Design review of a minibinder against a MarR family regulator

The target is a MarR family transcriptional regulator from Eubacteriales, and the sequence used may cover only one domain of it. The binder is a 66-residue helical miniprotein.

Target sequence: MTIPSTIDSRHAVFGSLFLLSTKLEAIGNDFLDELTVKQWFFLAVLTTFFKEPPTVGQLAAQMGNSHQNVKQLALRLEEKGFIDIRKDTSDRRVLRIVPLEKAQEYEKLHHAKNEIFLKTLFEGFSSTELKKLQDGLASLYENLLQMQGENK

Starting binder sequence: PTREEVEEKWERIKKKHPKTLTSFQIFLLDMELGLNGKNPEFLEEMDEFLDELDERLAELDEEADN

Predicted starting complex, target first:
Amino acid sequence: MTIPSTIDSRHAVFGSLFLLSTKLEAIGNDFLDELTVKQWFFLAVLTTFFKEPPTVGQLAAQMGNSHQNVKQLALRLEEKGFIDIRKDTSDRRVLRIVPLEKAQEYEKLHHAKNEIFLKTLFEGFSSTELKKLQDGLASLYENLLQMQGENK
Amino acid sequence: PTREEVEEKWERIKKKHPKTLTSFQIFLLDMELGLNGKNPEFLEEMDEFLDELDERLAELDEEADN
């Protein structure tokens, strides 16, 4: 016999997203060698979605982030030797973001460690529970995209 | 294409290219399919992207094999 919940699940989920985002970033930043979580995500997007080195604007669009934030991430990663910011060969007024060997080496070196992190993060989840969470997040994401389109 | 067809193609690519497909690529494409997999325009774009990725990885596989 279960006791009916008096908690509004909409409040619980909505508020939890902010708290979880903050905690995941803090824990991830302490876990990652040399990189913050946002810098790691920058490299993942850069090396996954672009056949040719993208501009800051193209990368920002793909990341769902502001041009200014992505530019700051790029400057930090260039300083650390993960990327190079180069002038385009056919139009020197255009700047392109080029991943360097260190980015590939970092990915290879840390893959196993990152898998252990994910296993720990989802400890205690069944496959069914994780799939339901995935589906719920996808539904929220779609609702957010709809709300963005309707406000414009 | 259907979501099932795109997911099956993605699963084949993961199995076909174990040495050259990176964990960055796996993470992001799993995330994109999980978030956007109900959107028909996304599925069409992803299907094309996966064909291009498969070709690129096959080229890299040949380079790795000498």

The site is mostly helical. At its center is a largely hydrophobic surface formed by target W40, F41, L43, A44, V45, T48 and F49, with E107 and H111 on one flank and Y141 on the other. The starting binder lays its second helix across this surface, from S23 beside target E107 to L35 against target Y141. All structures and outcomes here come from a predictive model, not from measurement, so real binding may differ.

Each candidate is built on the current lead, the best design so far, and compared with it. Changes always name binder residues.

Candidate 1. E32R ranks better than the starting design. The glutamate in the second helix only rests against target F49. Arginine keeps that contact and also hydrogen bonds to both the side chain and the backbone of target Q62. Its long arm suits lying along an aromatic ring, but the gain could come either from the new bonds or simply from removing a negative charge beside a hydrophobic surface. E32R is carried forward.

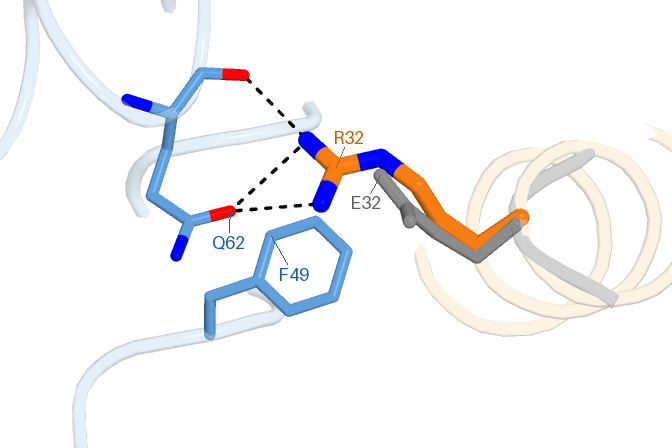
E32R beside target F49 and Q62, with the old side chain in gray, the new one in orange and target residues in blue. Dashes in these pictures mark polar contacts in a single prediction; the discussion ignores those that don't recur across predictions.

Candidate 2. F24L comes out behind in the prediction. Near the start of the second helix, the phenylalanine sits among target W40, L43, A44 and E107, and leucine touches the same residues. Being smaller and lacking a flat ring, it probably fills the space less well. Contacts appear elsewhere, including hydrogen bonds from binder Q25 to the target T47 backbone and from binder K38 to target S139, but they do not make up the difference. The lead keeps F24.

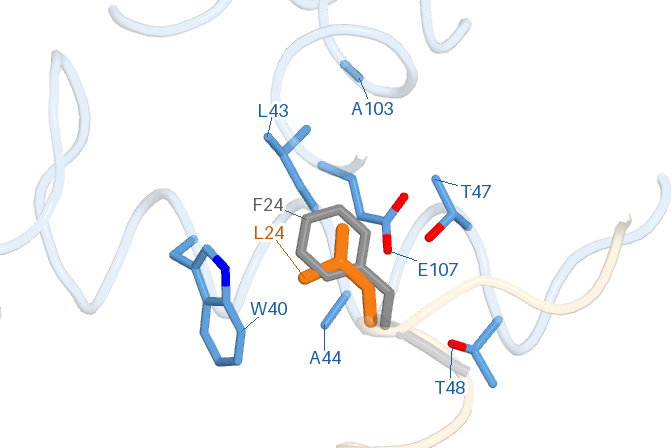
F24L among target residues including W40, L43, A44 and E107.

Candidate 3. R32Q ranks about level with the current lead. Glutamine gives up the arginine's hydrogen bonds to target Q62 and only grazes target F49. Since this costs nothing evident, the earlier gain may owe more to removing the glutamate than to bonding with Q62. R32 stays.

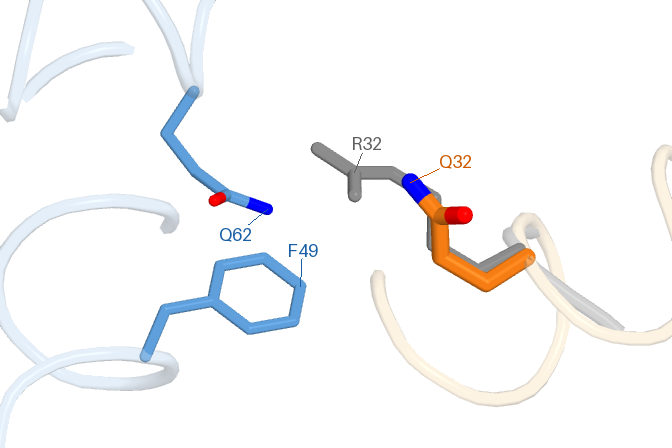
R32Q near target F49 and Q62.

Candidate 4. S23R is predicted to weaken binding greatly. At the head of the second helix, serine hydrogen bonds to target E107 through both its backbone and its hydroxyl, and touches target H111. Arginine keeps the backbone bond, lies against both residues, hydrogen bonds to H111 and forms a salt bridge with target E115. What it loses is the side-chain bond to E107. A short, well-placed hydroxyl seems to be worth more here than the extra contacts of a long, flexible side chain. The change is dropped.

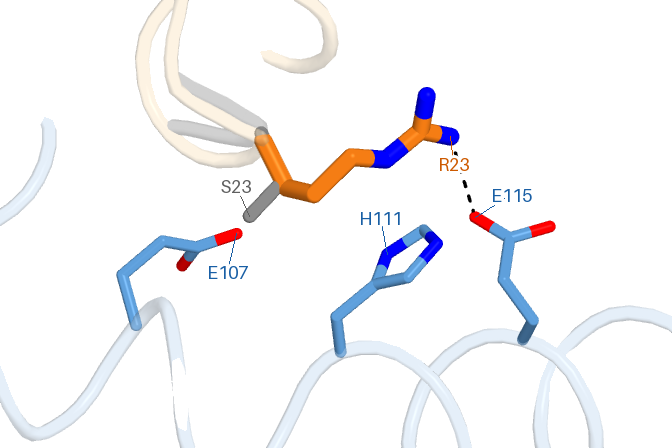
S23R with target E107, H111 and E115.

Candidate 5. L35R ranks far lower. Leucine, late in the second helix, rests against target Y141. With arginine in its place the model cannot position the binder reliably, so there are no new contacts to interpret. One plausible reading is that this spot needs a nonpolar side chain and tolerates charge poorly. L35 is retained.

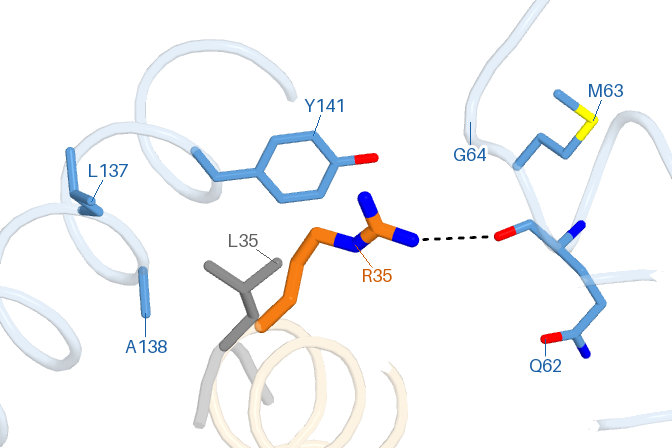
L35R with nearby target residues including Q62, L137, A138 and Y141.

Candidate 6. F24W is predicted to bind more tightly. Tryptophan keeps the phenylalanine's contacts with target W40, L43, A44 and E107, and its larger ring system reaches target A103 and Y106 as well. Leucine, phenylalanine and tryptophan thus rank in order of size, which suggests a roomy pocket that rewards being filled. The current lead becomes E32R+F24W.

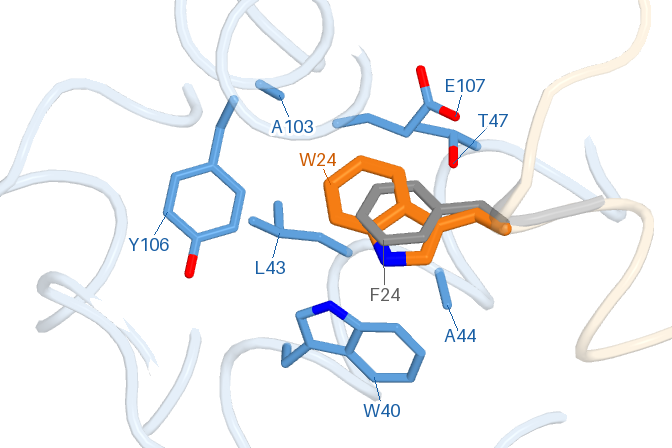
F24W among target residues including W40, L43, A44, A103, Y106 and E107.

Candidate 7. S23V+M31Y ranks worse. Valine preserves the backbone hydrogen bond to target E107 and the contact with target H111, but has no hydroxyl to offer E107. In the middle of the second helix, tyrosine meets target F41 just as methionine does. Binder W24 also loses touch with target Y106. The missing hydroxyl would fit the result for S23R, though the tyrosine may share the blame, and neither change is kept.

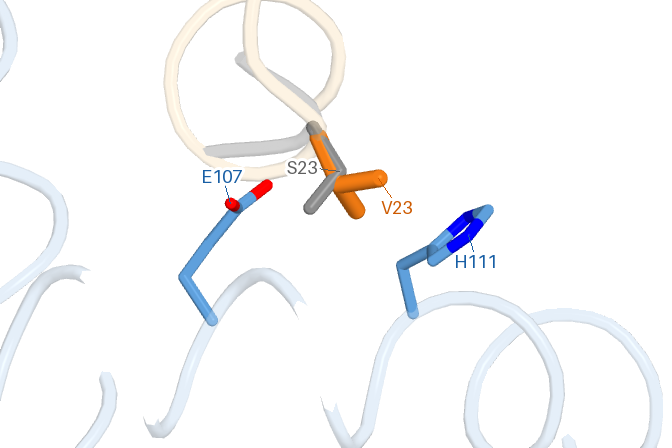
S23V beside target E107 and H111.

Candidate 8. With L28I+N36R, the design comes out ahead in the prediction. Isoleucine takes over leucine's central place against target F41, A44, V45, T48 and F49. Farther along the helix, asparagine only brushes target Y141, whereas arginine extends along Y141, E142 and L145 and forms a salt bridge with E142. Binder K38 also gains a hydrogen bond to target S139. Arginine's hydrocarbon stem and charged tip suit this mixed surface, but a better fit of isoleucine could matter too, and the two changes are not tested apart. Both join the current lead.

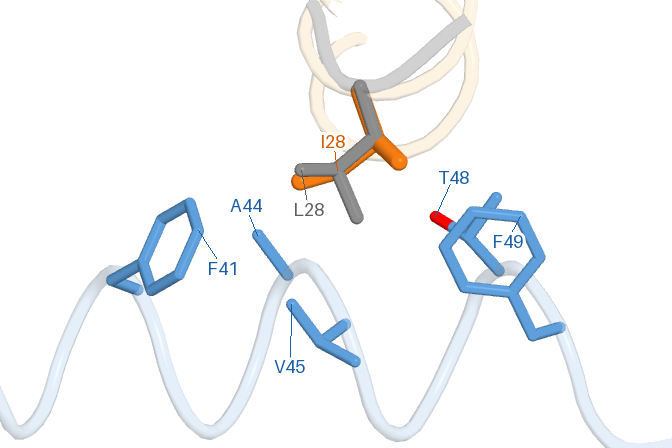
L28I against target F41, A44, V45, T48 and F49.

Candidate 9. L29F+F49V ranks lower than the current lead. Binder L29 touches target T48 and F49, while phenylalanine there touches only T48. In the third helix, binder F49 meets the target residue that happens to be F49 too, and the shorter valine makes no consistent contact. Both changes uncover the same target ring, a likely reason for the loss, although this pair cannot show which matters more. The lead is unchanged.

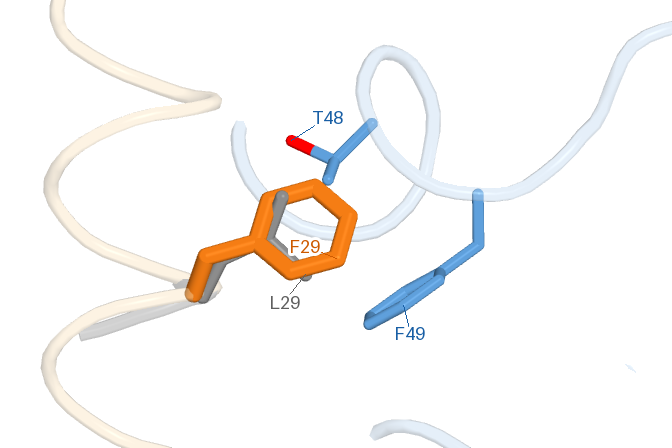
L29F near target T48 and F49.

Candidate 10. A64L makes no appreciable difference to the ranking. The position lies near the end of the third helix, and neither alanine nor leucine has a lasting contact with the target. The added hydrophobic bulk has nothing on the target to cover, and A64 stays.

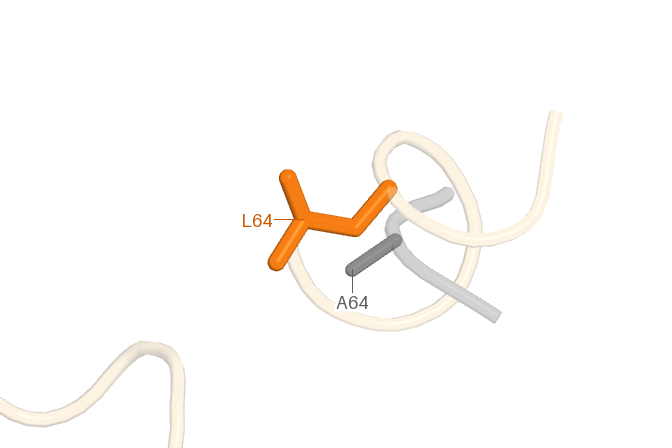
A64L, with no target residue close enough to be drawn.

Candidate 11. For I26T, the ranking is essentially unchanged. Although this position is in the second helix, neither isoleucine nor the more polar threonine engages the target steadily. A hydrogen bond appears between binder R56 and the backbone of target F50, without evident benefit. The change is not adopted.

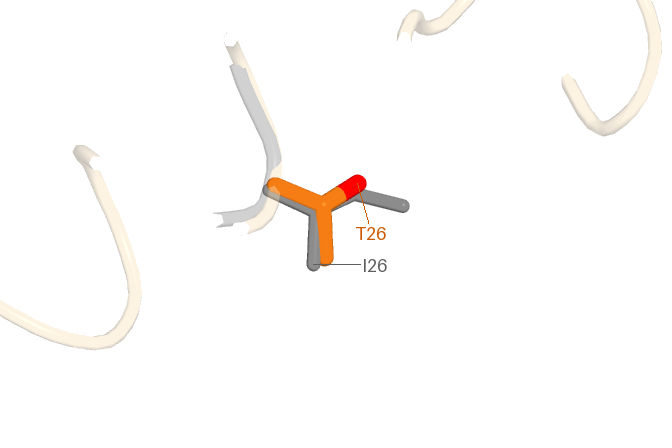
I26T, with no target residue within drawing range.

Candidate 12. G34M is predicted to bind much more weakly. Glycine, late in the second helix, just skims target Q134 and A138, and methionine presses against both. Binder K38 loses its hydrogen bond to target S139, and binder R3 is no longer close to the similarly charged target K131. The added contact probably amounts to crowding: glycine may let the helices approach more closely than a long side chain allows. The lead keeps G34.

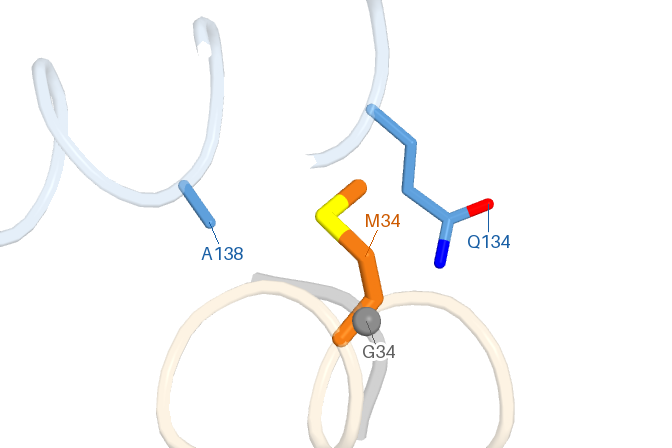
G34M facing target Q134 and A138.

Candidate 13. R32Q, now in the lead containing W24, I28 and R36, again ranks about the same. Glutamine rests on target F49 but lacks the arginine's bonds to target Q62. Elsewhere, binder L35 picks up target L137 and binder K38 picks up target A138, while binder R36 loses its salt bridge to target E142 and its contact with target L145. Neither the Q62 bonds nor that salt bridge looks indispensable, though the gains may offset the losses. R32 remains.

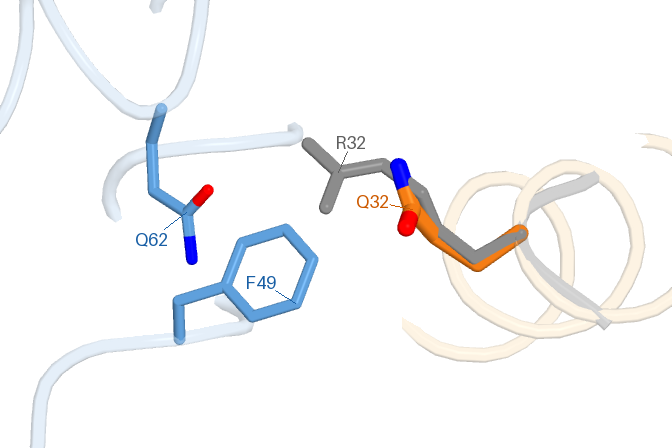
R32Q alongside target F49 and Q62.

Candidate 14. L53F comes out neither ahead nor behind in the prediction. Leucine in the third helix has no regular contact with the target, and phenylalanine only just reaches target T48. Binder Q25 and K38 gain hydrogen bonds to the target backbone at T47 and D135, and binder N39 meets target E142. These peripheral additions appear to count for little, and L53 is kept.

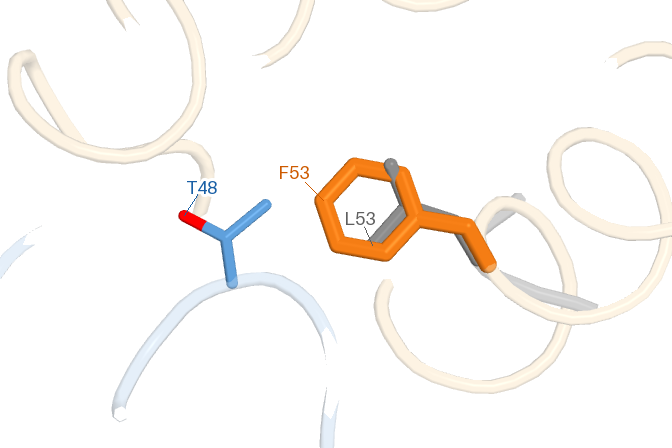
L53F near target T48.

Candidate 15. F49V alone ranks worse. This time the valine still touches target F49, as the binder's phenylalanine does, but binder L29 loses its contact with that ring and binder K38 loses its bond to target S139. A new bond from binder Q25 to the target T47 backbone does not compensate. The large aromatic side chain probably both covers target F49 and supports the neighboring leucine. This change could therefore account for the loss in candidate 9, leaving the effect of L29F unresolved. Binder F49 stays.

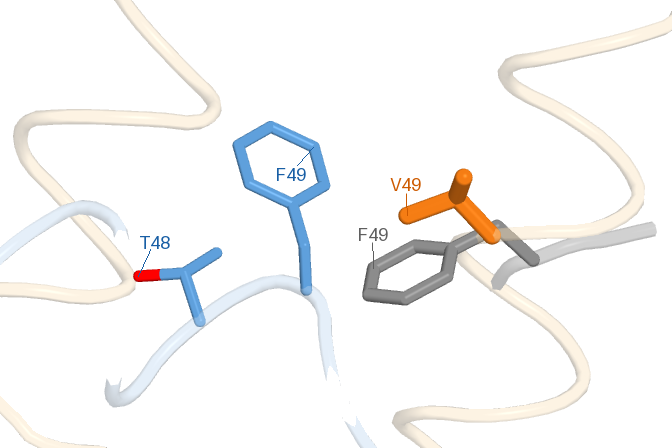
Binder change F49V near target T48 and F49.

Candidate 16. R32Y+L35E falls far behind in the prediction. The contacts of binder R32 with target F49 and Q62 disappear, as does that of binder L35 with target Y141, and neither replacement finds a stable partner. The whole binder shifts, separating its T22 from target E107 and its W24 from target Y106. A charge at position 35 is a reasonable suspect, given the result for L35R, but the tyrosine cannot be cleared. Both changes are discarded.

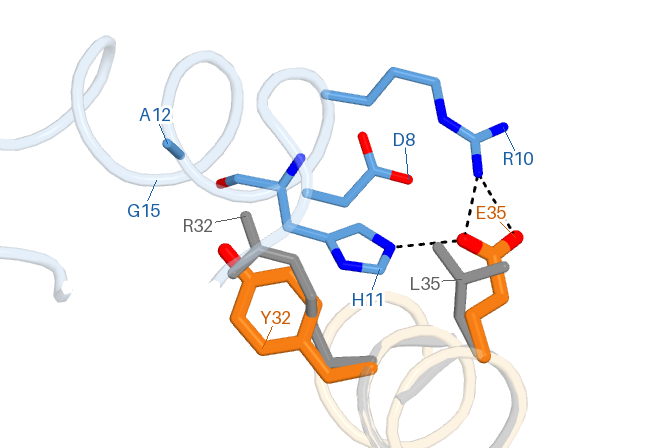
R32Y+L35E, with the old binder laid onto the new pose and target D8, R10, H11, A12 and G15 drawn.

The best design overall is candidate 8, which carries F24W+L28I+E32R+N36R. It ranks far better than the starting design, and its interface is predicted with confidence.

Final binder sequence: PTREEVEEKWERIKKKHPKTLTSWQIFILDMRLGLRGKNPEFLEEMDEFLDELDERLAELDEEADN

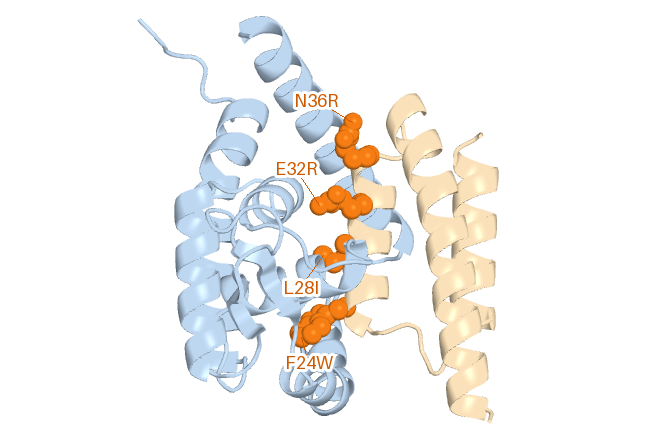
The whole final complex, with the target in pale blue, the binder in pale orange and side chains that differ from the start as orange spheres.

The predictions favor a binder whose second helix covers the target's hydrophobic center. Position 24 does best with a large aromatic, with tryptophan filling the pocket between target W40 and Y106. Binder F27, I28, L29 and M31 form a nonpolar face over target W40 to F49, supported by the binder's own F49 from the third helix. On the flanks, the model favors serine at 23 for its bond to target E107, glycine at 34 facing target Q134 and A138, and leucine at 35 against target Y141. Position 32 accepts arginine or glutamine, with arginine ranking above the original glutamate. Arginine at 36 suits target Y141, E142 and L145, though its benefit is seen only together with I28.

The predictions argue against smaller side chains at 24 or 49, losing the hydroxyl at 23, bulk at 34 and charge at 35. The changes tried at 26, 53 and 64 make little difference. Extra contacts alone are a poor guide, since both S23R and G34M add them and rank far lower.